# An antibody Fv against molybdopterin converting factor subunit 1

Our target is subunit 1 of an archaeal molybdopterin converting factor: MLLKVKYFARFRELAGKGEEDFEVGDGINVLDLKKMILNDHPLLLSYESSMIVARNDNFARDEEYLRAGDEIDFFPPVSGG

Our starting binder is an antibody Fv: VH: QVQLKESGPGLVAPSQSLSITCTVSGFSLTVDNVNWVRQPPGKGLEWLGMIKYNGTTLYNSALKSRLSISKDNSKSQVFLKMNSLHTDDTARYYCARDDRWKIDYWGQGTTLTVSS VL: DIQMTQSPASLSASVGETVTITCRASGNVDNLLAWYQQKQGKSPQLLVYYTDNLADGVPSRFSGSGSGTQYSLKINSLQPEDFGSYYCQHESGTSVTFGGGTKLEIK

This is the structural model for those sequences.
Amino acid sequence: MLLKVKYFARFRELAGKGEEDFEVGDGINVLDLKKMILNDHPLLLSYESSMIVARNDNFARDEEYLRAGDEIDFFPPVSGG
Amino acid sequence: QVQLKESGPGLVAPSQSLSITCTVSGFSLTVDNVNWVRQPPGKGLEWLGMIKYNGTTLYNSALKSRLSISKDNSKSQVFLKMNSLHTDDTARYYCARDDRWKIDYWGQGTTLTVSS
Amino acid sequence: DIQMTQSPASLSASVGETVTITCRASGNVDNLLAWYQQKQGKSPQLLVYYTDNLADGVPSRFSGSGSGTQYSLKINSLQPEDFGSYYCQHESGTSVTFGGGTKLEIK
């Protein structure tokens, strides 16, 4: 299935691009996609636990299964405290 | 639970070819990568190669001309082929999962002896 | 390719002692450095990843440290089950490299 992946804020620089298409097998979830992203973009490794992921404009949990045509957005953690 | 299990011929003559199958469970070959590593008796670990989730392969440059790694995602199997075997290829051969730039699960290994 | 030089090659120590094993990389590995334990007759097992993160189930007497090209594995208060071989490892985008190993023998 085909997914659209987008990187926001500093993640654009760390990934070296603002978006890319991912051709993946069926039956994968958000966690699986995160693994693939981290394998392709090792500069994101330190953000694994803190990155924010949205699926079709809604916050996404690792357990959510993906569907063809989904847009998956990756954001750095919200700064400030 | 993540498991990997190697299956190979045990004993092979010099100049022949090795084929080892790694059967995996508890993860998908379409998501995670798999390494092949060998260990000669009494010696250290030597990386042979890796097959990535997308089918891309990497090989140890010293062995590249003799190695081929492939997989069947639907059968959860990874294959190692090594041609032109020498007695120096005698070792325990492991397959191991590669996830996020680390090797977190190893098979039990299978022993290959190359002898006349 | 990055080369990993591990020292010492062998080490004897008593139960309760603290030991340190070192790993030197031929170039900067950006903290992508792991440690493995291999007990005699068994498969290697991940101990530490990303320099200082303990793998699940690894006792807290194990710790990793380092940066750049210099890395260490420390084992506090050695136990009889800690004997065996230890390997450092780095992955680049093109290859995986193991250190030569350290054989730890308990007196």

The site centres on a largely helical stretch of the target, from Asp32 to Glu48. Heavy CDR-H1 and CDR-H2 sit near target Met36, while CDR-H3 reaches from target Lys35 to Glu48, and light Tyr50 rests against target Leu45.

Numbering is sequential along each chain, rather than following an antibody scheme, and "heavy" and "light" always refer to the binder. Every structure and outcome here is a model's prediction, and none comes from an experiment.

## Around target Lys35

Trial 1 changes heavy Asp32 to Phe. The aspartate forms a salt bridge with target Lys35. Predicted affinity falls. The ring lies against the lysine, but heavy Asp99 loses its own salt bridge there, and heavy Val31 loses contact with it too. Packing probably cannot repay the lost charge pairing.

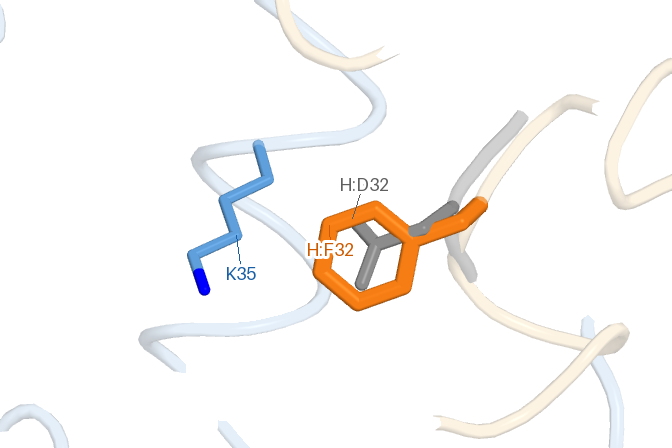
Heavy Asp32 to Phe beside target Lys35, with the old side chain gray, the new one orange and the target blue. Each close-up shows one of several predicted models, with close polar atoms joined by dashes; a bond that most other predictions lack is treated as absent in the text.

Trial 2 returns to the start and changes heavy Asp32 to Asn and light Leu32 to Pro. The aspartate pairs with target Lys35, and the leucine grazes target Leu45. This variant is predicted to bind worse. Neither new residue keeps a steady contact, and the heavy Asp99 bridge disappears again. The missing charge or proline's backbone constraint could be responsible.

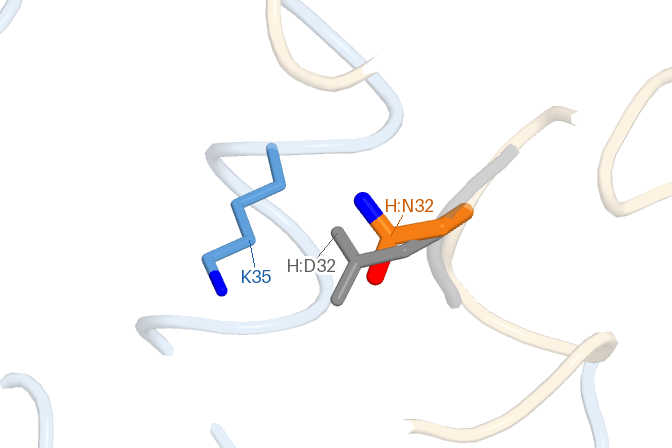
Heavy Asp32 to Asn, with target Lys35.

Trial 3 changes heavy Asp99 to Asn and heavy Arg100 to Gln. The aspartate bridges to target Lys35. The arginine lies along target Lys35, Leu38 and Leu45, pairs with target Glu48, and makes a backbone hydrogen bond to target Asn39. Predicted affinity decreases sharply. The model cannot place this variant reliably, perhaps because two salt bridges are removed at once.

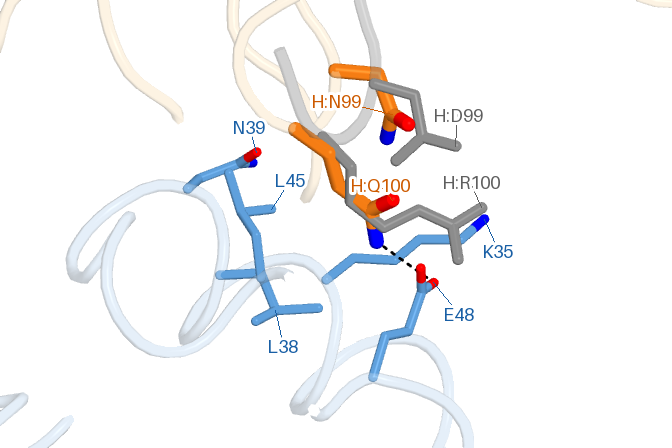
Heavy Arg100 to Gln and Asp99 to Asn, with target Lys35, Leu38, Asn39, Leu45 and Glu48.

## The surfaces at target Met36 and Pro42

Trial 4 changes heavy Val31 to Ile and light Leu32 to Phe. The valine rests on target Asp32, Lys35 and Met36, while the leucine just reaches target Leu45. The pair is inferior by the score, so we keep the starting design. Isoleucine retains the same partners, and phenylalanine packs against target Pro42 and Leu45. These contacts do not explain the loss.

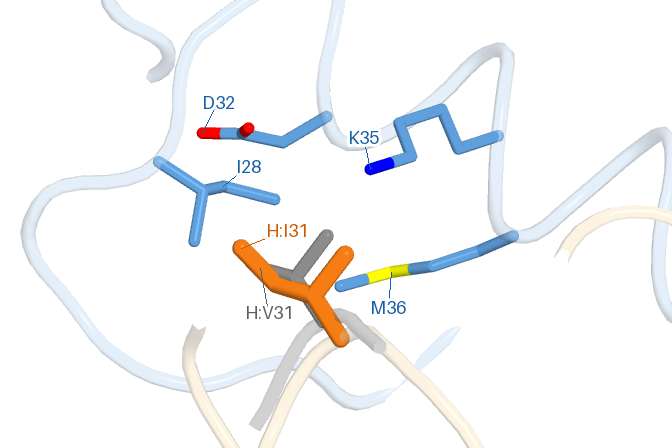
Heavy Val31 to Ile, with target Ile28, Asp32, Lys35 and Met36.

Trial 5 makes three heavy mutations: Val31 to Ile, Tyr53 to His and Trp101 to Tyr. The valine and tyrosine both touch target Met36. The tryptophan covers target Asn39, Pro42 and Leu45 and hydrogen-bonds to the backbone of target Leu38. Predicted affinity rises, and this becomes the best design so far.

Heavy Ile31 adds contact with target Ile28 and a backbone hydrogen bond to target Asn39. Heavy His53 stays on target Met36 and hydrogen-bonds to target Asp40. Heavy Tyr101 keeps tryptophan's packing without its hydrogen bond, and both salt bridges to target Lys35 disappear. The gains apparently outweigh the losses, though we cannot credit any single mutation.

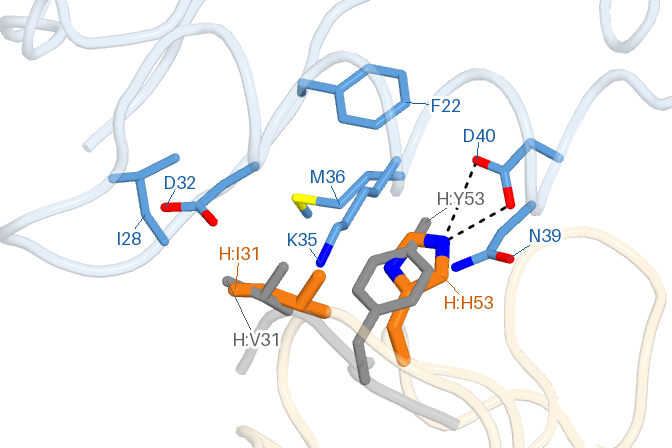
Heavy Val31 to Ile and Tyr53 to His, with target residues including Ile28, Met36, Asn39 and Asp40.

Building on that design, trial 6 changes heavy Asp32 to Ser and heavy Tyr101 to Leu. The aspartate now only brushes target Asn39, while the tyrosine spans target Asn39, Pro42 and Leu45. Predicted affinity decreases. Serine remains marginal, leucine gives up the packing on target Asn39, and light Tyr50 loses its contact with target Leu45. A branched side chain may cover this surface less well than a flat ring.

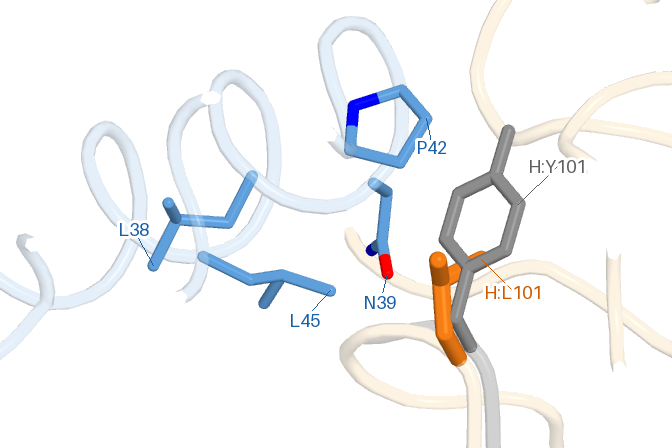
Heavy Tyr101 to Leu, with target Leu38, Asn39, Pro42 and Leu45.

Trial 7 changes only heavy Tyr101 to Thr, replacing that same ring over target Asn39, Pro42 and Leu45. The variant is predicted to bind far worse, and no dependable pose emerges. Threonine is probably too short to span the patch.

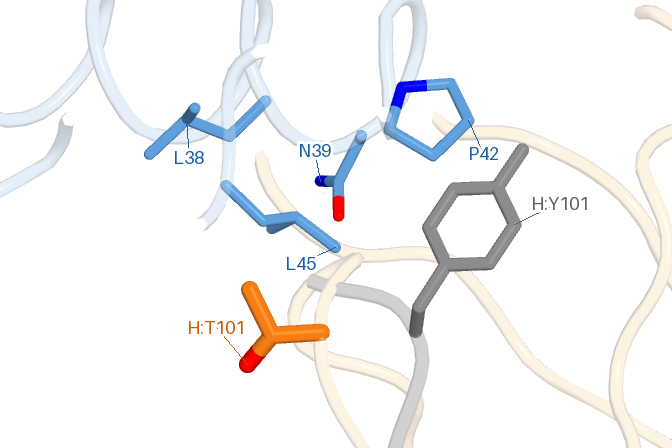
Heavy Tyr101 to Thr, laid onto the earlier pose, with target Leu38, Asn39, Pro42 and Leu45.

## Around target Asn39

Trial 8 changes heavy Asn33 to Thr, heavy Asp98 to Arg and light Tyr50 to Leu. Both heavy residues skim target Asn39, and the tyrosine leans on target Leu45. Predicted affinity falls steeply. With no reliable pose to inspect, we can suspect the bulky charge reversal, but cannot separate the three effects.

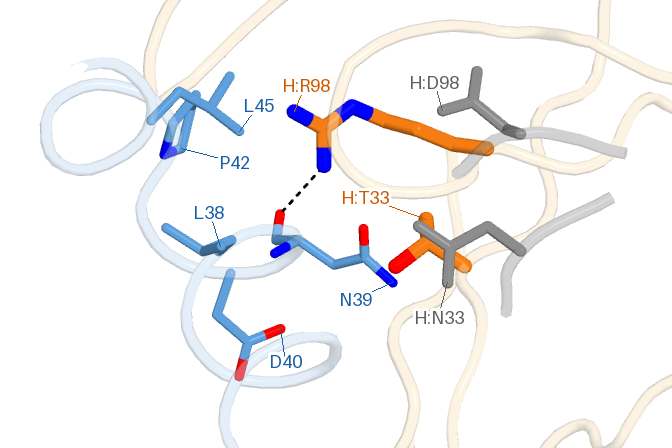
Heavy Asp98 to Arg and Asn33 to Thr, with target Leu38, Asn39, Asp40, Pro42 and Leu45.

Trial 9 changes heavy Asn33 to Trp, where the asparagine makes only glancing contact with target Asn39. The result is far inferior by the score, and its placement is uncertain. A likely reading is that the position has no room for a large ring.

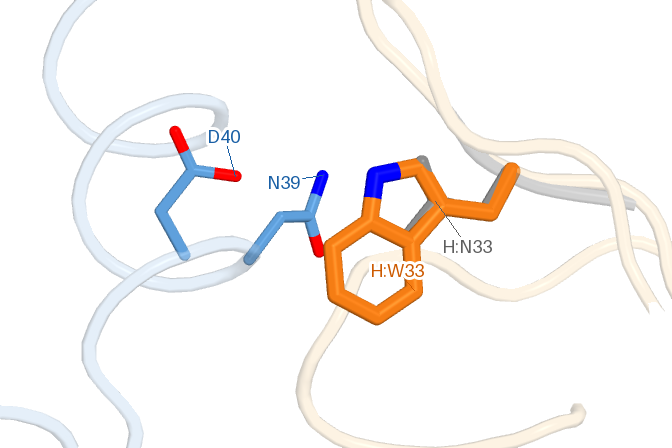
Heavy Asn33 to Trp, laid onto the earlier pose, with target Asn39 and Asp40.

Trial 10 changes heavy Asp99 to Asn. By now this aspartate only grazes target Lys35 and Asn39. Predicted affinity decreases. The asparagine brushes just target Asn39, heavy His53 gains contact with target Phe22, and heavy Arg100 no longer sits near the like charge of target Lys35. None of that clearly explains the loss, although the negative charge may help balance its positive neighbours.

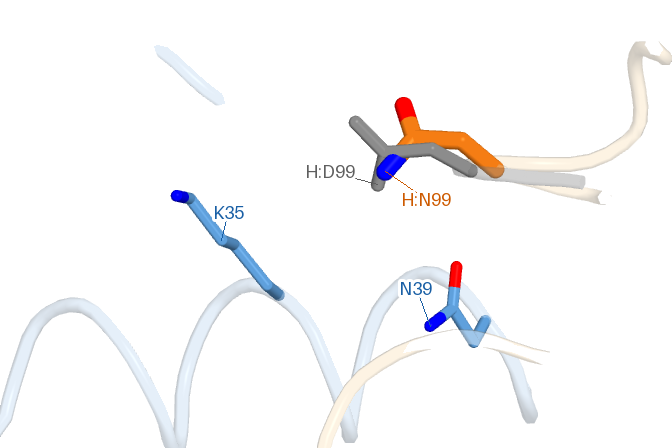
Heavy Asp99 to Asn, with target Lys35 and Asn39.

## The heavy CDR-H1 loop and its neighbours

Still working from the trial 5 design, trial 11 changes heavy Thr30 to Gln. The threonine scarcely reaches target Met36. Predicted affinity increases, giving a new best design so far. Glutamine hydrogen-bonds to the backbone of target Gly25 and lies against target Ile28. Its extra length probably brings a polar amide within reach of this target loop.

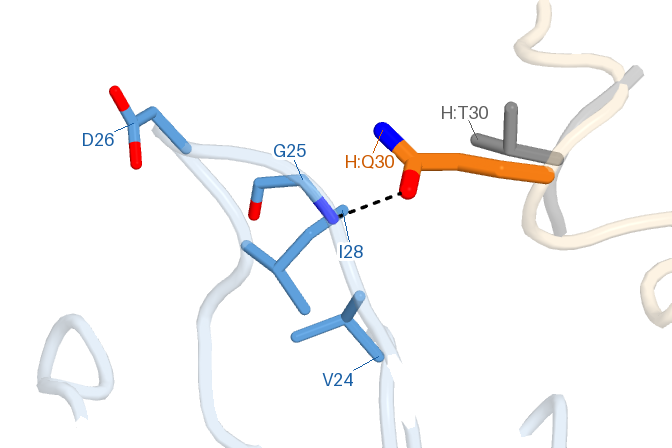
Heavy Thr30 to Gln, with target Val24, Gly25, Asp26 and Ile28.

With that glutamine in place, trial 12 repeats heavy Asn33 to Trp. The asparagine still just brushes target Asn39. Again the variant is predicted to bind far worse, with no trustworthy pose, which supports the idea that space here is limited.

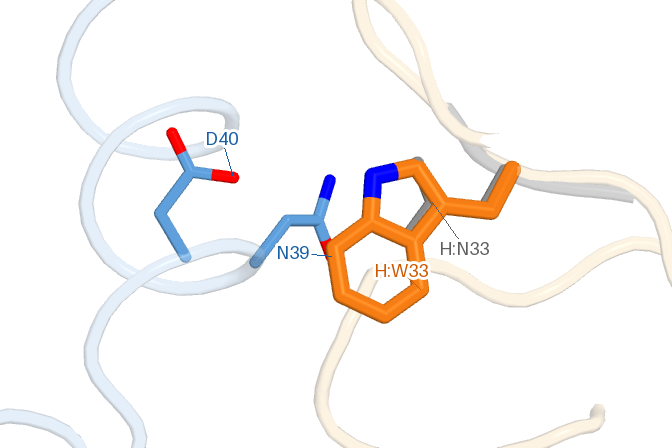
Heavy Asn33 to Trp, overlaid on the earlier pose beside target Asn39 and Asp40.

Trial 13 makes three heavy mutations: Ile31 to His, His53 to Leu and Tyr101 to Val. The isoleucine packs against target Ile28, Asp32, Lys35 and Met36, the histidine bonds to target Asp40, and the tyrosine covers the target Pro42 patch. Predicted affinity falls a long way, and the model finds no convincing placement. Losing the ring at heavy 101 could suffice, as trial 7 suggests, but all three may contribute.

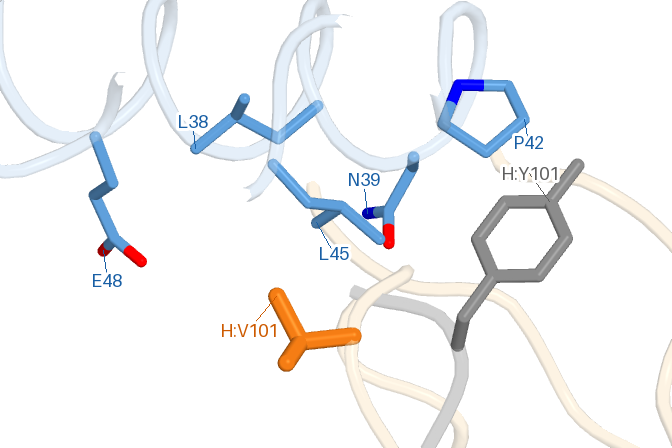
Heavy Tyr101 to Val, laid onto the earlier pose, with target Leu38, Asn39, Pro42, Leu45 and Glu48.

## Heavy CDR-H3 and the light loops

Trial 14 changes light Asn53 to Arg, at a position with no lasting target contact. Predicted affinity is essentially unchanged, and we keep the trial 11 design. Arginine finds no steady partner either, so the position probably lies outside the working interface.

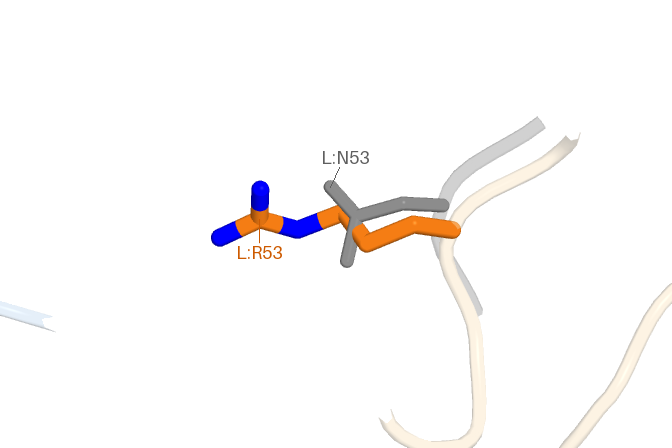
Light Asn53 to Arg, with no target residue close enough to draw.

Trial 15 changes heavy Asp98 to Gly. The aspartate has only faint contact with target Asn39. By the score, this variant is far inferior. Glycine makes no steady contact, and heavy His53 picks up target Phe22, which hardly accounts for so large a loss. Perhaps the aspartate helps hold CDR-H3 in shape, which would also fit trial 8.

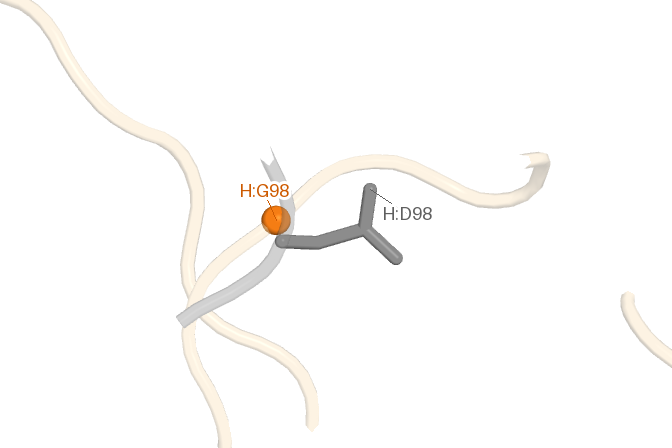
Heavy Asp98 to Gly, with no target residue near enough to show.

Trial 16 changes heavy Asp32 to Asn and heavy Tyr101 to Trp. The aspartate skims target Asn39, and the tyrosine lies over target Asn39, Pro42 and Leu45. The pair is predicted to bind better and becomes the best design so far.

The restored tryptophan keeps that packing and hydrogen-bonds to the backbone of target Leu38 and Asn39. Heavy Asn32 stays marginal, and heavy Ile31 loses contact with target Ile28. The new hydrogen bonds are a plausible cause, though neither mutation is isolated. Neutralizing heavy Asp32 may cost less than in trial 2 because its salt bridge is already gone.

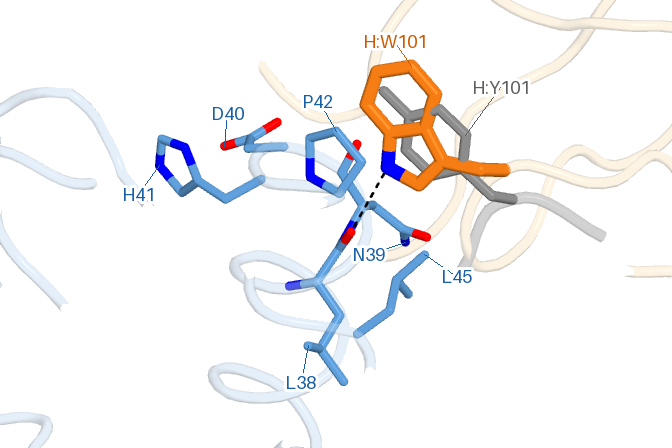
Heavy Tyr101 to Trp, with target residues including Leu38, Asn39, Pro42 and Leu45.

Trial 17 changes light Leu32 to Tyr. The leucine grazes target Pro42 and Leu45. Predicted affinity decreases greatly. Tyrosine packs against both and hydrogen-bonds to the backbone of target Pro42, but heavy Trp101 loses its bond to target Leu38. The added ring may crowd the tryptophan's patch, and a similar problem could underlie the phenylalanine result in trial 4.

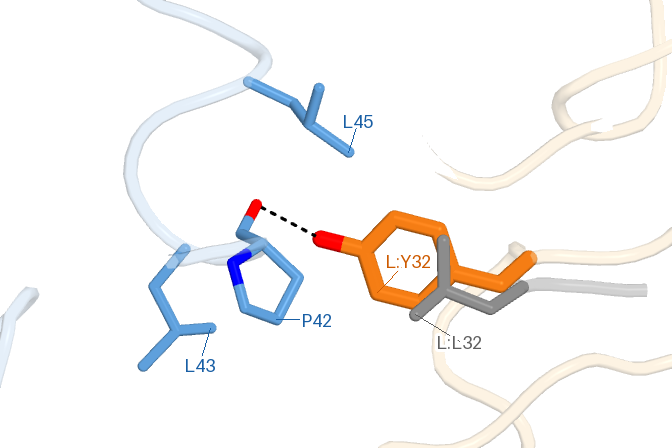
Light Leu32 to Tyr, with target Pro42, Leu43 and Leu45.

## The whole interface

The overall best design comes from trial 16. It carries heavy Thr30 to Gln, Val31 to Ile, Asp32 to Asn and Tyr53 to His, with heavy Trp101 restored and the light chain unchanged. It is predicted to bind far better than the start, through a confidently modelled interface.

Here is its sequence: VH: QVQLKESGPGLVAPSQSLSITCTVSGFSLQINNVNWVRQPPGKGLEWLGMIKHNGTTLYNSALKSRLSISKDNSKSQVFLKMNSLHTDDTARYYCARDDRWKIDYWGQGTTLTVSS VL: DIQMTQSPASLSASVGETVTITCRASGNVDNLLAWYQQKQGKSPQLLVYYTDNLADGVPSRFSGSGSGTQYSLKINSLQPEDFGSYYCQHESGTSVTFGGGTKLEIK

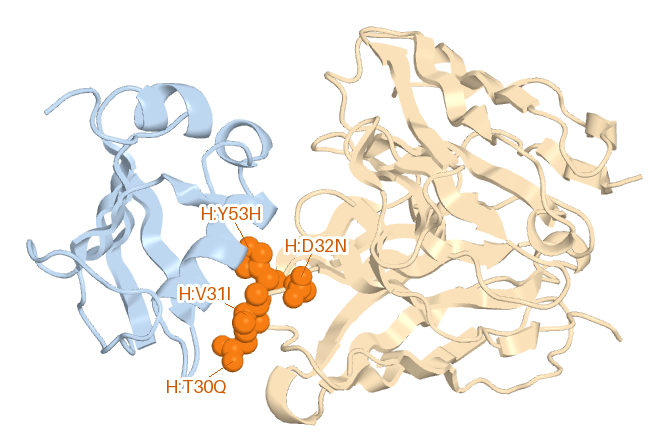
The final complex, with the target pale blue, the binder pale orange and side chains that differ from the start as orange spheres.

So what does this target want? The predictions favor a large aromatic at heavy 101 over target Asn39, Pro42 and Leu45, with tryptophan also bonding to the target backbone. Beside it, they favor keeping the long, positive heavy Arg100 paired with target Glu48, and the ring of light Tyr50 on target Leu45. Across the site, they favor hydrophobic heavy Ile31 on target Met36, a hydrogen-bonding heavy His53 at target Asp40, and a long, polar heavy Gln30 reaching target Gly25. Salt bridges to target Lys35 appear dispensable once other contacts compensate.

The predictions argue against smaller, nonaromatic residues at heavy 101, bulk at heavy 33, aromatic rings at light 32, and removing the aspartates at heavy 98 and 99, even though those acids scarcely touch the target.